# Mutating an antibody Fv against a Massilia lipocalin-like domain-containing protein

Target, a lipocalin-like domain-containing protein from Massilia (possibly one domain of it): MTAPVIATLALAALPAWADAPADYEQAVVGKWRLTAALDGADVTSLDEKEAQRLVGRVFTIRRDAITFGDRKCGPSEFEAESVEPRMFVREQFHADAAKLHLPSPVTVVDLSCTSVFIKNAVTLVIAWKGWFFDAVRVKR

Starting Fv, numbered sequentially along each chain: VH: QVQLVQSGAEVKKPGASVKVSCKASGYVFTRYQYHWVRQAPGQGLEWMGYIRRRRTRKKYNEKFKGKATMTSDTSASTAYMELSSLRSDDTAVYYCARDHPYIGFFVYWGQGTTVTVSS VL: DIVMTQSPSTLSASVGDRVTITCKASQSLDWSLAWYQQKPGKAPKLLISDAKHLLSGVPSRFSGSGSGTEFTLTISSLQPDDFATYFCQQDNFNWFTFGQGTKLEIK

Here is the predicted structure of the unmutated complex.
């Protein structure tokens, strides 16, 4: 035994989120109805009226494309990580996490043209055009 | 504040190669697409491709496949684009650009790197 | 591949004029079109995203419109700082194409 360092073994723990892409694909692939416009980032492509008009509409996530209204993008990458939401939302989205009501930590899934947060088993928070929306899975 | 600083001008002979760098500051490098854009003298803009750092994902404009190689070094917060087998018509300004996570498109631009290929 | 054709290629105008630059796509686009301004020796600057959304700090005299195959950039009252080359750009599933550019010159 060359390592006199028992604490080194504890430092070998790696984040569990590092590798499970198939599970995250299943968690986010599908149709998601927007249920609330939660908040806007510091810079947005939508004003609040435009964001509120999106509530009730369906956001579709497929492996080959993401579609919503007239916008299509993709393919989806499904790159996931577990983050502390307050710091992450501020640093990466230039936004305040207070109105998003995300768990801590939260799983964020990077989708080519935007990102989603897995809020719980049936709800995402979807980032879109600088706004954040609660969304529930449409049964299919 | 995000800044993209590119390596300096290069003069090369036909057949040589050149590697242009684009150093990002003010932000975490890993979440963004870094695009490369060519502008020949007196000409318009041509998108060459991008690299996305998290999984080293790349996409090349088919026009530049085999000519350009895009790489990155996360520890240096730097994207690279190498041009091989240079010809005189590769003379251009080469820009790096970065997307915005919501706005898309090319919000942030480097200052450009002039590559001159002369025989 | 989507071809973006701008017109006119060159436009001569005076300070105070209203000018319009057109960008036509070879295929129907959603709203995935941007407008850039470029001054000699400088990098392009993004003015408008998603056909009509002005970026922060872009003067309100700039506006964008259009959908489908035809898009326009309008400057309502030309200022000296606006003489530059303008490019449109489309994004089709992370495949990008620029228009050939429109040079706006003082006359």

All structures here are computer models, and every effect on binding is predicted from them rather than measured.

## Trial 1: VH p.Val28Ile / VL p.Ser49Glu

Initially, VH Val28 in CDR-H1 grazes target Gln92, and framework VL Ser49 grazes target Ser45. The double mutant ranks better and becomes the baseline.

The pose shifts, and the VH Ile28 backbone hydrogen-bonds to target Gln92. VL Glu49 hydrogen-bonds to target Ser45 and forms a salt bridge with Lys129. Firmer polar contacts may explain the gain, though neither mutation is tested alone.

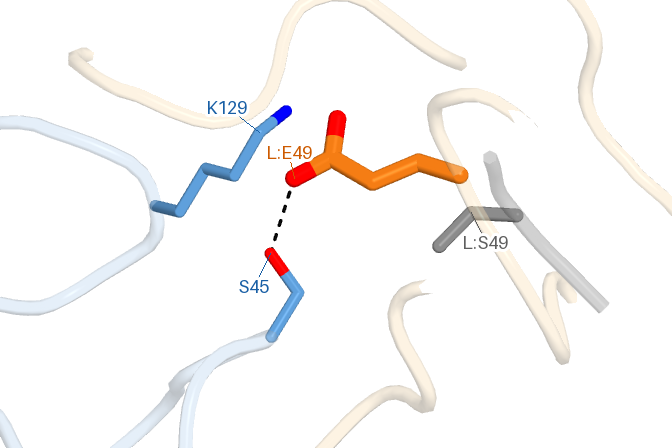
VL p.Ser49Glu beside target Ser45 and Lys129, with the old side chain gray, the new one orange and target residues blue. These views use one predicted model apiece and draw its polar contacts as dashes; a bond that most other predictions lack is treated as absent in the text.

## Trial 2: VH p.Arg57His / VH p.His100Ile / VL p.Glu49Thr

VH Arg57 in CDR-H2 pairs with target Glu77, VH His100 in CDR-H3 brushes target Val43 and His94, and VL Glu49 engages target Ser45 and Lys129. The combination ranks better and is carried forward.

VH His57 hydrogen-bonds to target Glu79, VH Ile100 settles against target Val43 and His94, and VL Thr49 retains target Ser45. Added packing plausibly outweighs the lost salt bridges, but the credit cannot be divided.

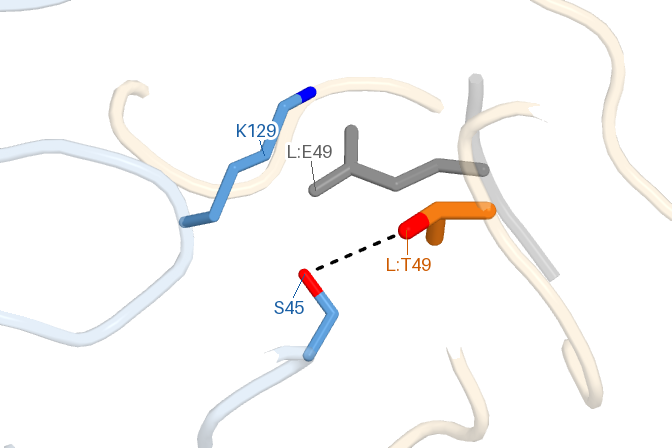
VL p.Glu49Thr with target Ser45 and Lys129.

## Trial 3: VL p.Ser32Asn / VL p.Asp91Val

VL Ser32 in CDR-L1 rests against target Arg71, with which VL Asp91 in CDR-L3 forms a salt bridge. Replacing both ranks far worse, so the baseline stays.

VL Asn32 hydrogen-bonds to target Arg71 and Lys129, while VL Val91 hardly reaches the arginine. A neutral amide probably cannot make up for the missing countercharge, although either mutation could be responsible.

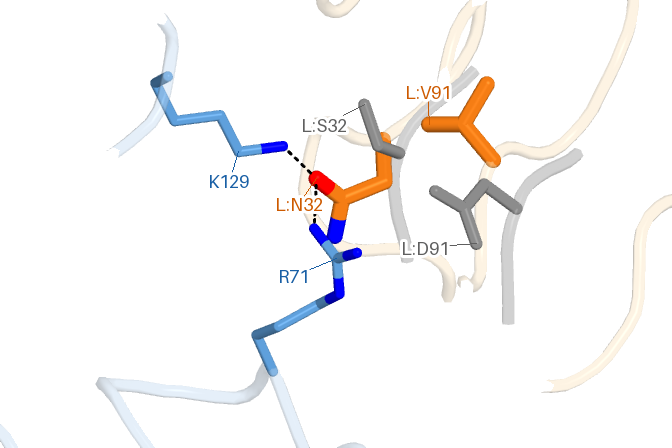
VL p.Ser32Asn / VL p.Asp91Val with target Arg71 and Lys129, the old binder overlaid on the new pose.

## Trial 4: VL p.His53Lys

VL His53 in CDR-L2 lies against target Ser45 and Leu46 and hydrogen-bonds to Glu50. Lysine ranks far worse and is dropped.

VL Lys53 gains a salt bridge to target Glu50 but leaves Leu46, and VL Thr49 lets go of target Ser45. The ring's fit seems to matter more than a charge pair on a flexible side chain.

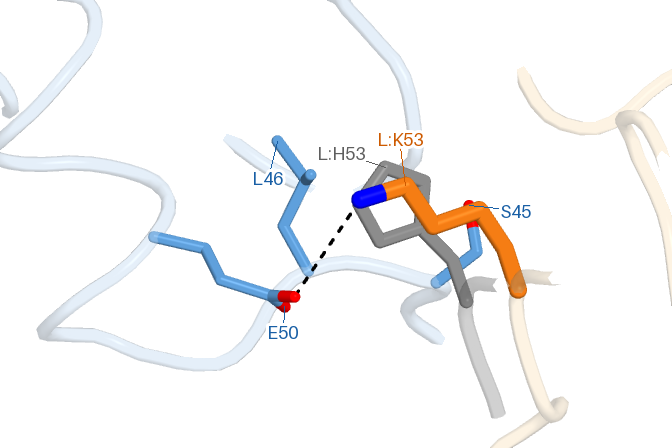
VL p.His53Lys with target Ser45, Leu46 and Glu50.

## Trial 5: VH p.Arg31Tyr

VH Arg31 in CDR-H1 forms salt bridges with target Glu81 and Asp110 and leans on Phe88. With tyrosine the design ranks about the same, leaving the baseline unchanged.

VH Tyr31 hydrogen-bonds to target Glu81 and packs against Phe88 and Gln92. VH Arg53 takes up a salt bridge with target Asp110, which may offset the lost charge.

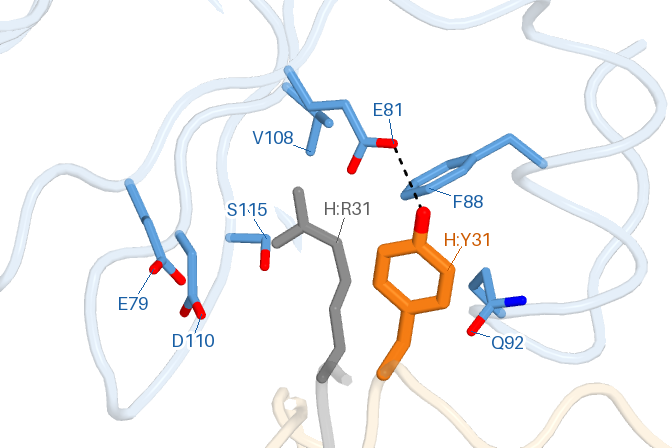
VH p.Arg31Tyr among target Glu81, Phe88, Gln92 and Asp110.

## Trial 6: VH p.Ile28Thr / VH p.Arg55Gly / VL p.His53Lys

VH Ile28 skims target Gln92, VH Arg55 in CDR-H2 has no lasting contact, and VL His53 meets target Ser45, Leu46 and Glu50. This set ranks far worse and is discarded.

VH Thr28 hydrogen-bonds to target Glu91, and VH Gly55 stays unengaged. VL Lys53 again gives up target Leu46, and that mutation alone could account for the fall.

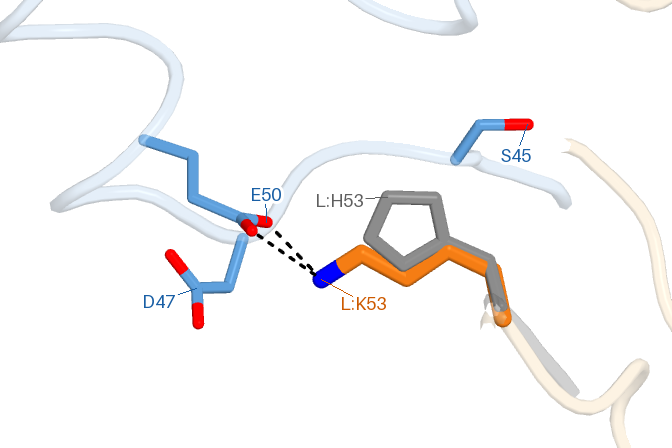
VL p.His53Lys with target Ser45, Asp47 and Glu50, the old binder overlaid on the new pose.

## Trial 7: VH p.His57Arg / VL p.Ser32Asn / VL p.His53Lys

VH His57 hydrogen-bonds to target Glu79, VL Ser32 touches target Arg71, and VL His53 contacts target Ser45, Leu46 and Glu50. The baseline holds, as the mutant ranks far worse.

VH Arg57 pairs with target Glu77 and Glu79, and VL Asn32 hydrogen-bonds to target Arg71 and the Lys72 backbone. These additions apparently cannot rescue VL Lys53, which still misses target Leu46.

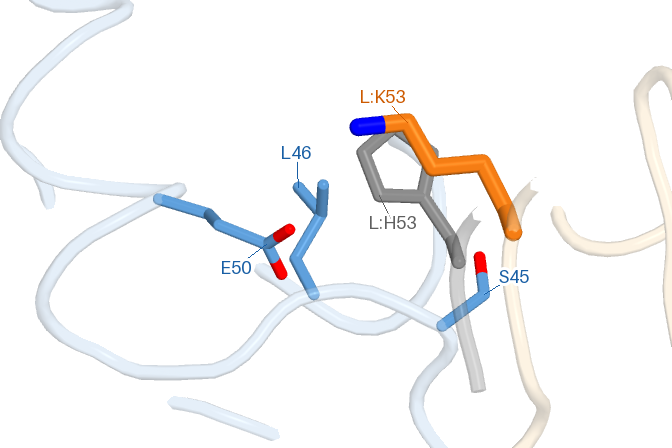
VL p.His53Lys beside target Ser45, Leu46 and Glu50.

## Trial 8: VH p.Gly104His

VH Gly104 in CDR-H3 makes no consistent contact with the target. Histidine ranks better and joins the baseline.

Its ring packs against target Cys113. Nearby, VH Pro101 gains packing with target Phe93 and VH Tyr102 a hydrogen bond to the target Val43 backbone, while VH Ile103 loses its backbone bond to target Lys129. The side chain likely fills spare room and helps seat the loop.

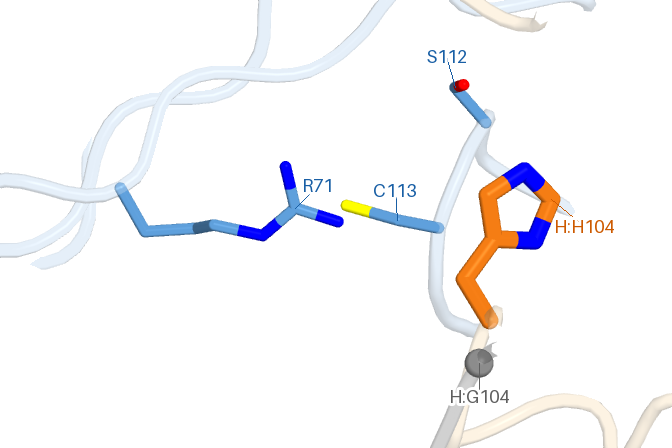
VH p.Gly104His with target Arg71, Ser112 and Cys113.

## Trial 9: VH p.Thr30Leu / VL p.His53Lys / VL p.Asn94Tyr

VH Thr30 in CDR-H1 grazes target Gln92, and VL Asn94 in CDR-L3 grazes target Gly74 and Ser112. VL His53 holds target Ser45, Leu46 and Glu50. Together the mutations rank far worse, and none is kept.

VL Tyr94 packs against target Ser112 and Cys113, while VH Leu30 finds no stable partner. VL Lys53, once more without target Leu46, is the likeliest cause.

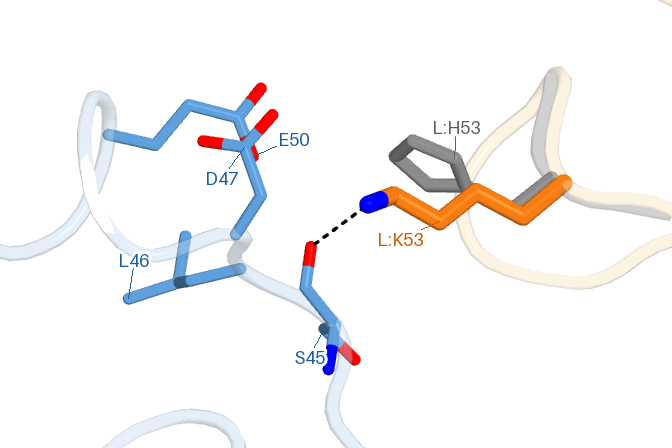
VL p.His53Lys with target Ser45, Leu46, Asp47 and Glu50, the old binder overlaid on the new pose.

## Trial 10: VH p.His57Arg

In this baseline, VH His57 lacks a persistent target contact. Restoring arginine ranks about the same, so histidine stays.

VH Arg57 forms salt bridges with target Glu77 and Glu79, but VH Arg55 loses the former and VH Arg54 the latter. The arginines appear to trade acidic partners for no net benefit.

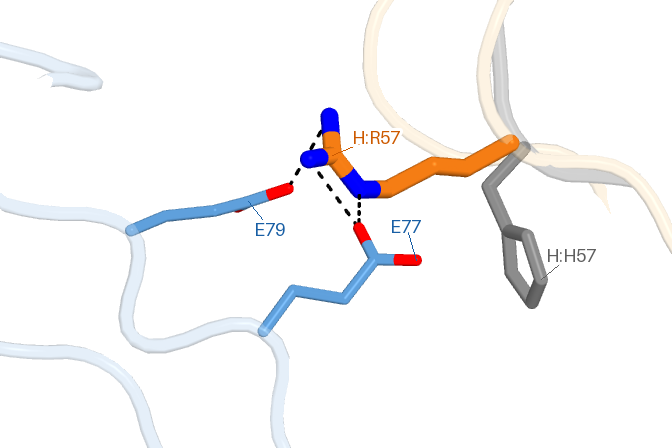
VH p.His57Arg with target Glu77 and Glu79.

## Trial 11: VH p.Ile28Thr / VH p.Tyr102Asn / VL p.Trp31Asp

VH Tyr102 in CDR-H3 nestles among target Ala41, Phe93, Ala127, Lys129 and Gly130. VH Ile28 touches target Glu91, and VL Trp31 in CDR-L1 hydrogen-bonds to target Asp70. The variant ranks far worse and is set aside.

VH Thr28 hydrogen-bonds to target Glu91, and VL Asp31 pairs with target Arg71 and Lys129. VH Asn102 retains only target Phe93 and Ala127. Lost aromatic packing is a likely cost, though neither ring is removed alone.

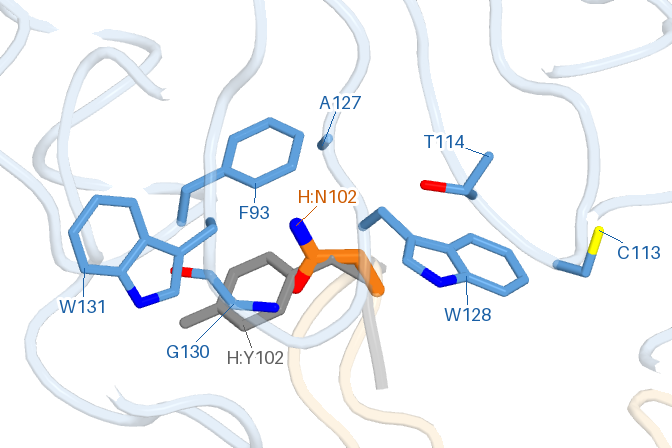
VH p.Tyr102Asn among target Phe93, Cys113, Ala127 and Gly130.

## Trial 12: VH p.Phe29Ser / VH p.His57Arg

Neither VH Phe29 in CDR-H1 nor VH His57 reliably touches the target. The pair ranks far worse and is not adopted.

VH Ser29 brushes target Gln92, and VH Arg57 pairs with target Glu77. Since the arginine alone is neutral, suspicion falls on the serine. Its contacts offer little explanation; the phenylalanine may support the loop from within.

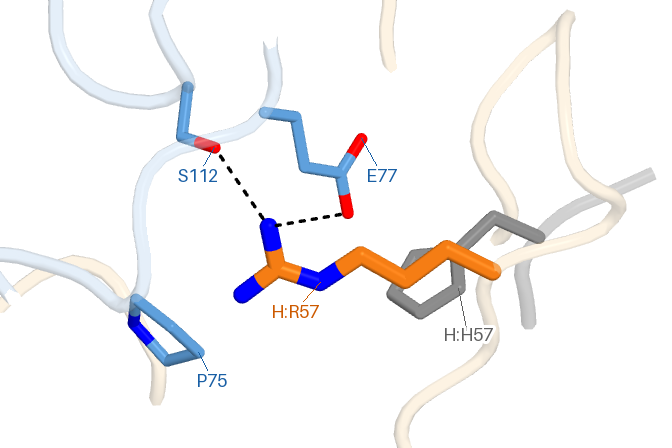
VH p.His57Arg with target Pro75, Glu77 and Ser112.

## Trial 13: VH p.Arg31Tyr

With VH His104 now present, VH Arg31 still pairs with target Glu81 and Asp110 and touches Phe88. This time tyrosine ranks far worse, and arginine remains.

VH Tyr31 packs against target Phe88, Val108 and Asp110 without hydrogen-bonding to Glu81, and VH Arg55 loses target Glu77. The compensation seen in trial 5 seems absent, suggesting that tolerance of tyrosine depends on the surrounding interface.

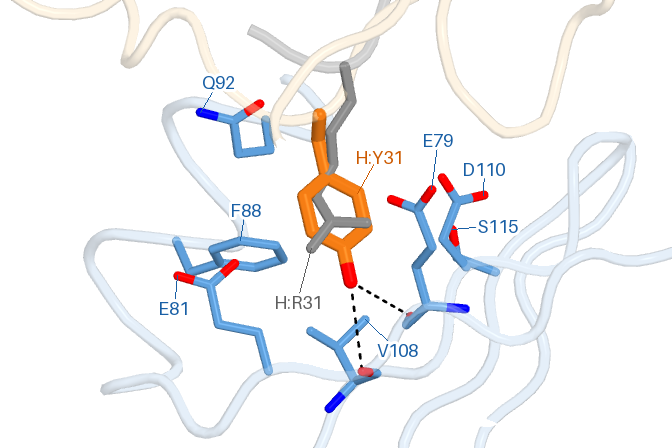
VH p.Arg31Tyr with target Glu81, Phe88, Val108 and Asp110.

## Trial 14: VH p.Arg31Tyr / VH p.His57Arg

VH Arg31 bridges target Glu81 and Asp110, whereas VH His57 is unengaged. Changing both ranks far worse; the baseline stands.

VH Tyr31 hydrogen-bonds to target Glu81 and Gln92, and VH Arg57 pairs with target Glu77 and Glu79. VH Tyr102 loses its packing with target Ala127. Charge added in CDR-H2 apparently does not replace charge removed from CDR-H1.

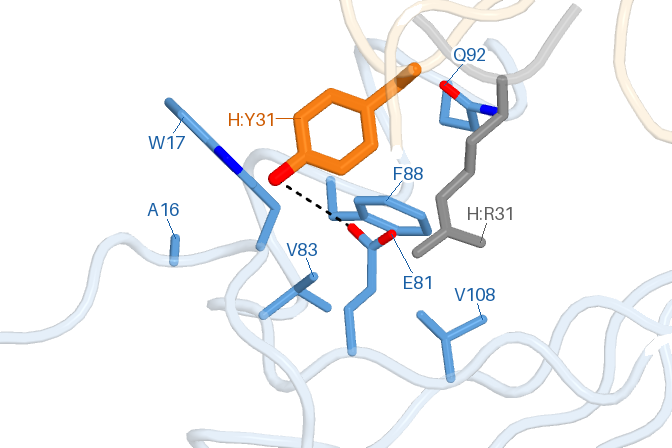
VH p.Arg31Tyr with target Glu81, Phe88, Gln92 and Val108.

## Trial 15: VH p.Phe29Ser / VH p.Arg31Tyr

VH Phe29 has no regular target partner, while VH Arg31 contacts target Glu81, Phe88 and Asp110. The result ranks far worse and is not retained.

VH Ser29 hydrogen-bonds to target Gln92 and VH Tyr31 to target Glu81, but VH Arg54 loses its salt bridge to that glutamate. Weaker charge pairing and poorer loop support may both contribute.

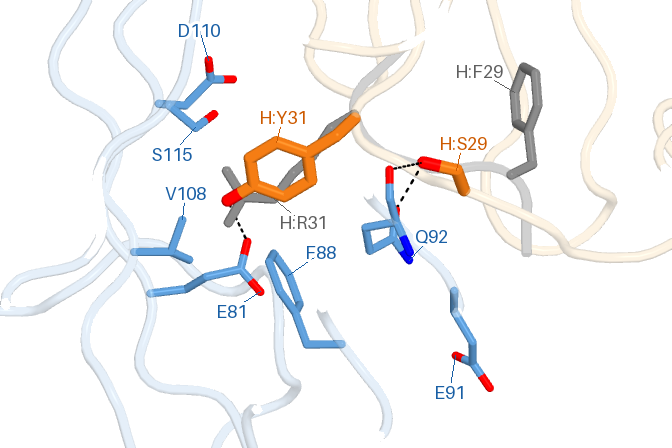
VH p.Phe29Ser / VH p.Arg31Tyr with target Glu81, Phe88, Gln92 and Asp110.

## The final design

The best design comes from trial 8 and carries VH p.Val28Ile / VH p.Arg57His / VH p.His100Ile / VH p.Gly104His / VL p.Ser49Thr. It ranks far better than the start, with a confidently predicted interface.

Final sequence: VH: QVQLVQSGAEVKKPGASVKVSCKASGYIFTRYQYHWVRQAPGQGLEWMGYIRRRRTHKKYNEKFKGKATMTSDTSASTAYMELSSLRSDDTAVYYCARDIPYIHFFVYWGQGTTVTVSS VL: DIVMTQSPSTLSASVGDRVTITCKASQSLDWSLAWYQQKPGKAPKLLITDAKHLLSGVPSRFSGSGSGTEFTLTISSLQPDDFATYFCQQDNFNWFTFGQGTKLEIK

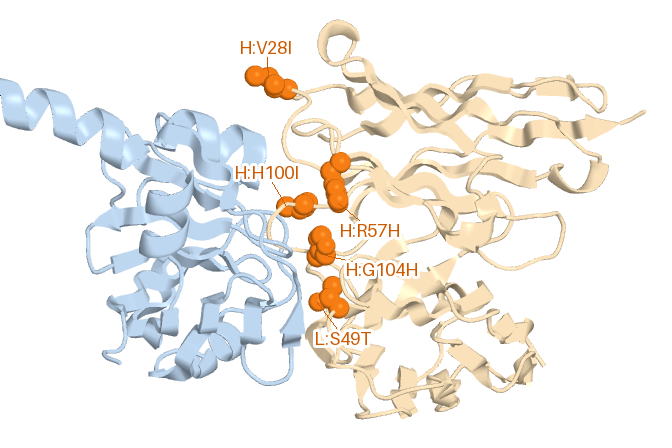
The final complex, with the target pale blue, the binder pale orange and side chains that differ from the start as orange spheres.

## What this target wants

The predictions favor a closely packed CDR-H3: aliphatic VH Ile100 against target Val43 and His94, aromatic VH Tyr102 among target Phe93, Ala127 and Lys129, and VH His104 against target Cys113. Only the last is shown to improve the ranking on its own.

They also favor complementary charges. VH Arg31, Arg52, Arg54 and Arg55 face the acidic patch of target Glu77, Glu79, Glu81 and Asp110. VL Asp50 and Asp91 pair with target Arg71, the former also with target Lys129. Around target Ser45, the best model uses the small hydroxyl side chain of VL Thr49 and the ring of VL His53.

The models argue against lysine at VL 53, tyrosine at VH 31 alongside VH His104, and probably serine at VH 29. Removing VL Asp91, VL Trp31 or VH Tyr102 looks risky, though only combined mutations test this. An extra salt bridge offers no dependable predicted gain when it costs packing or takes a neighbor's partner.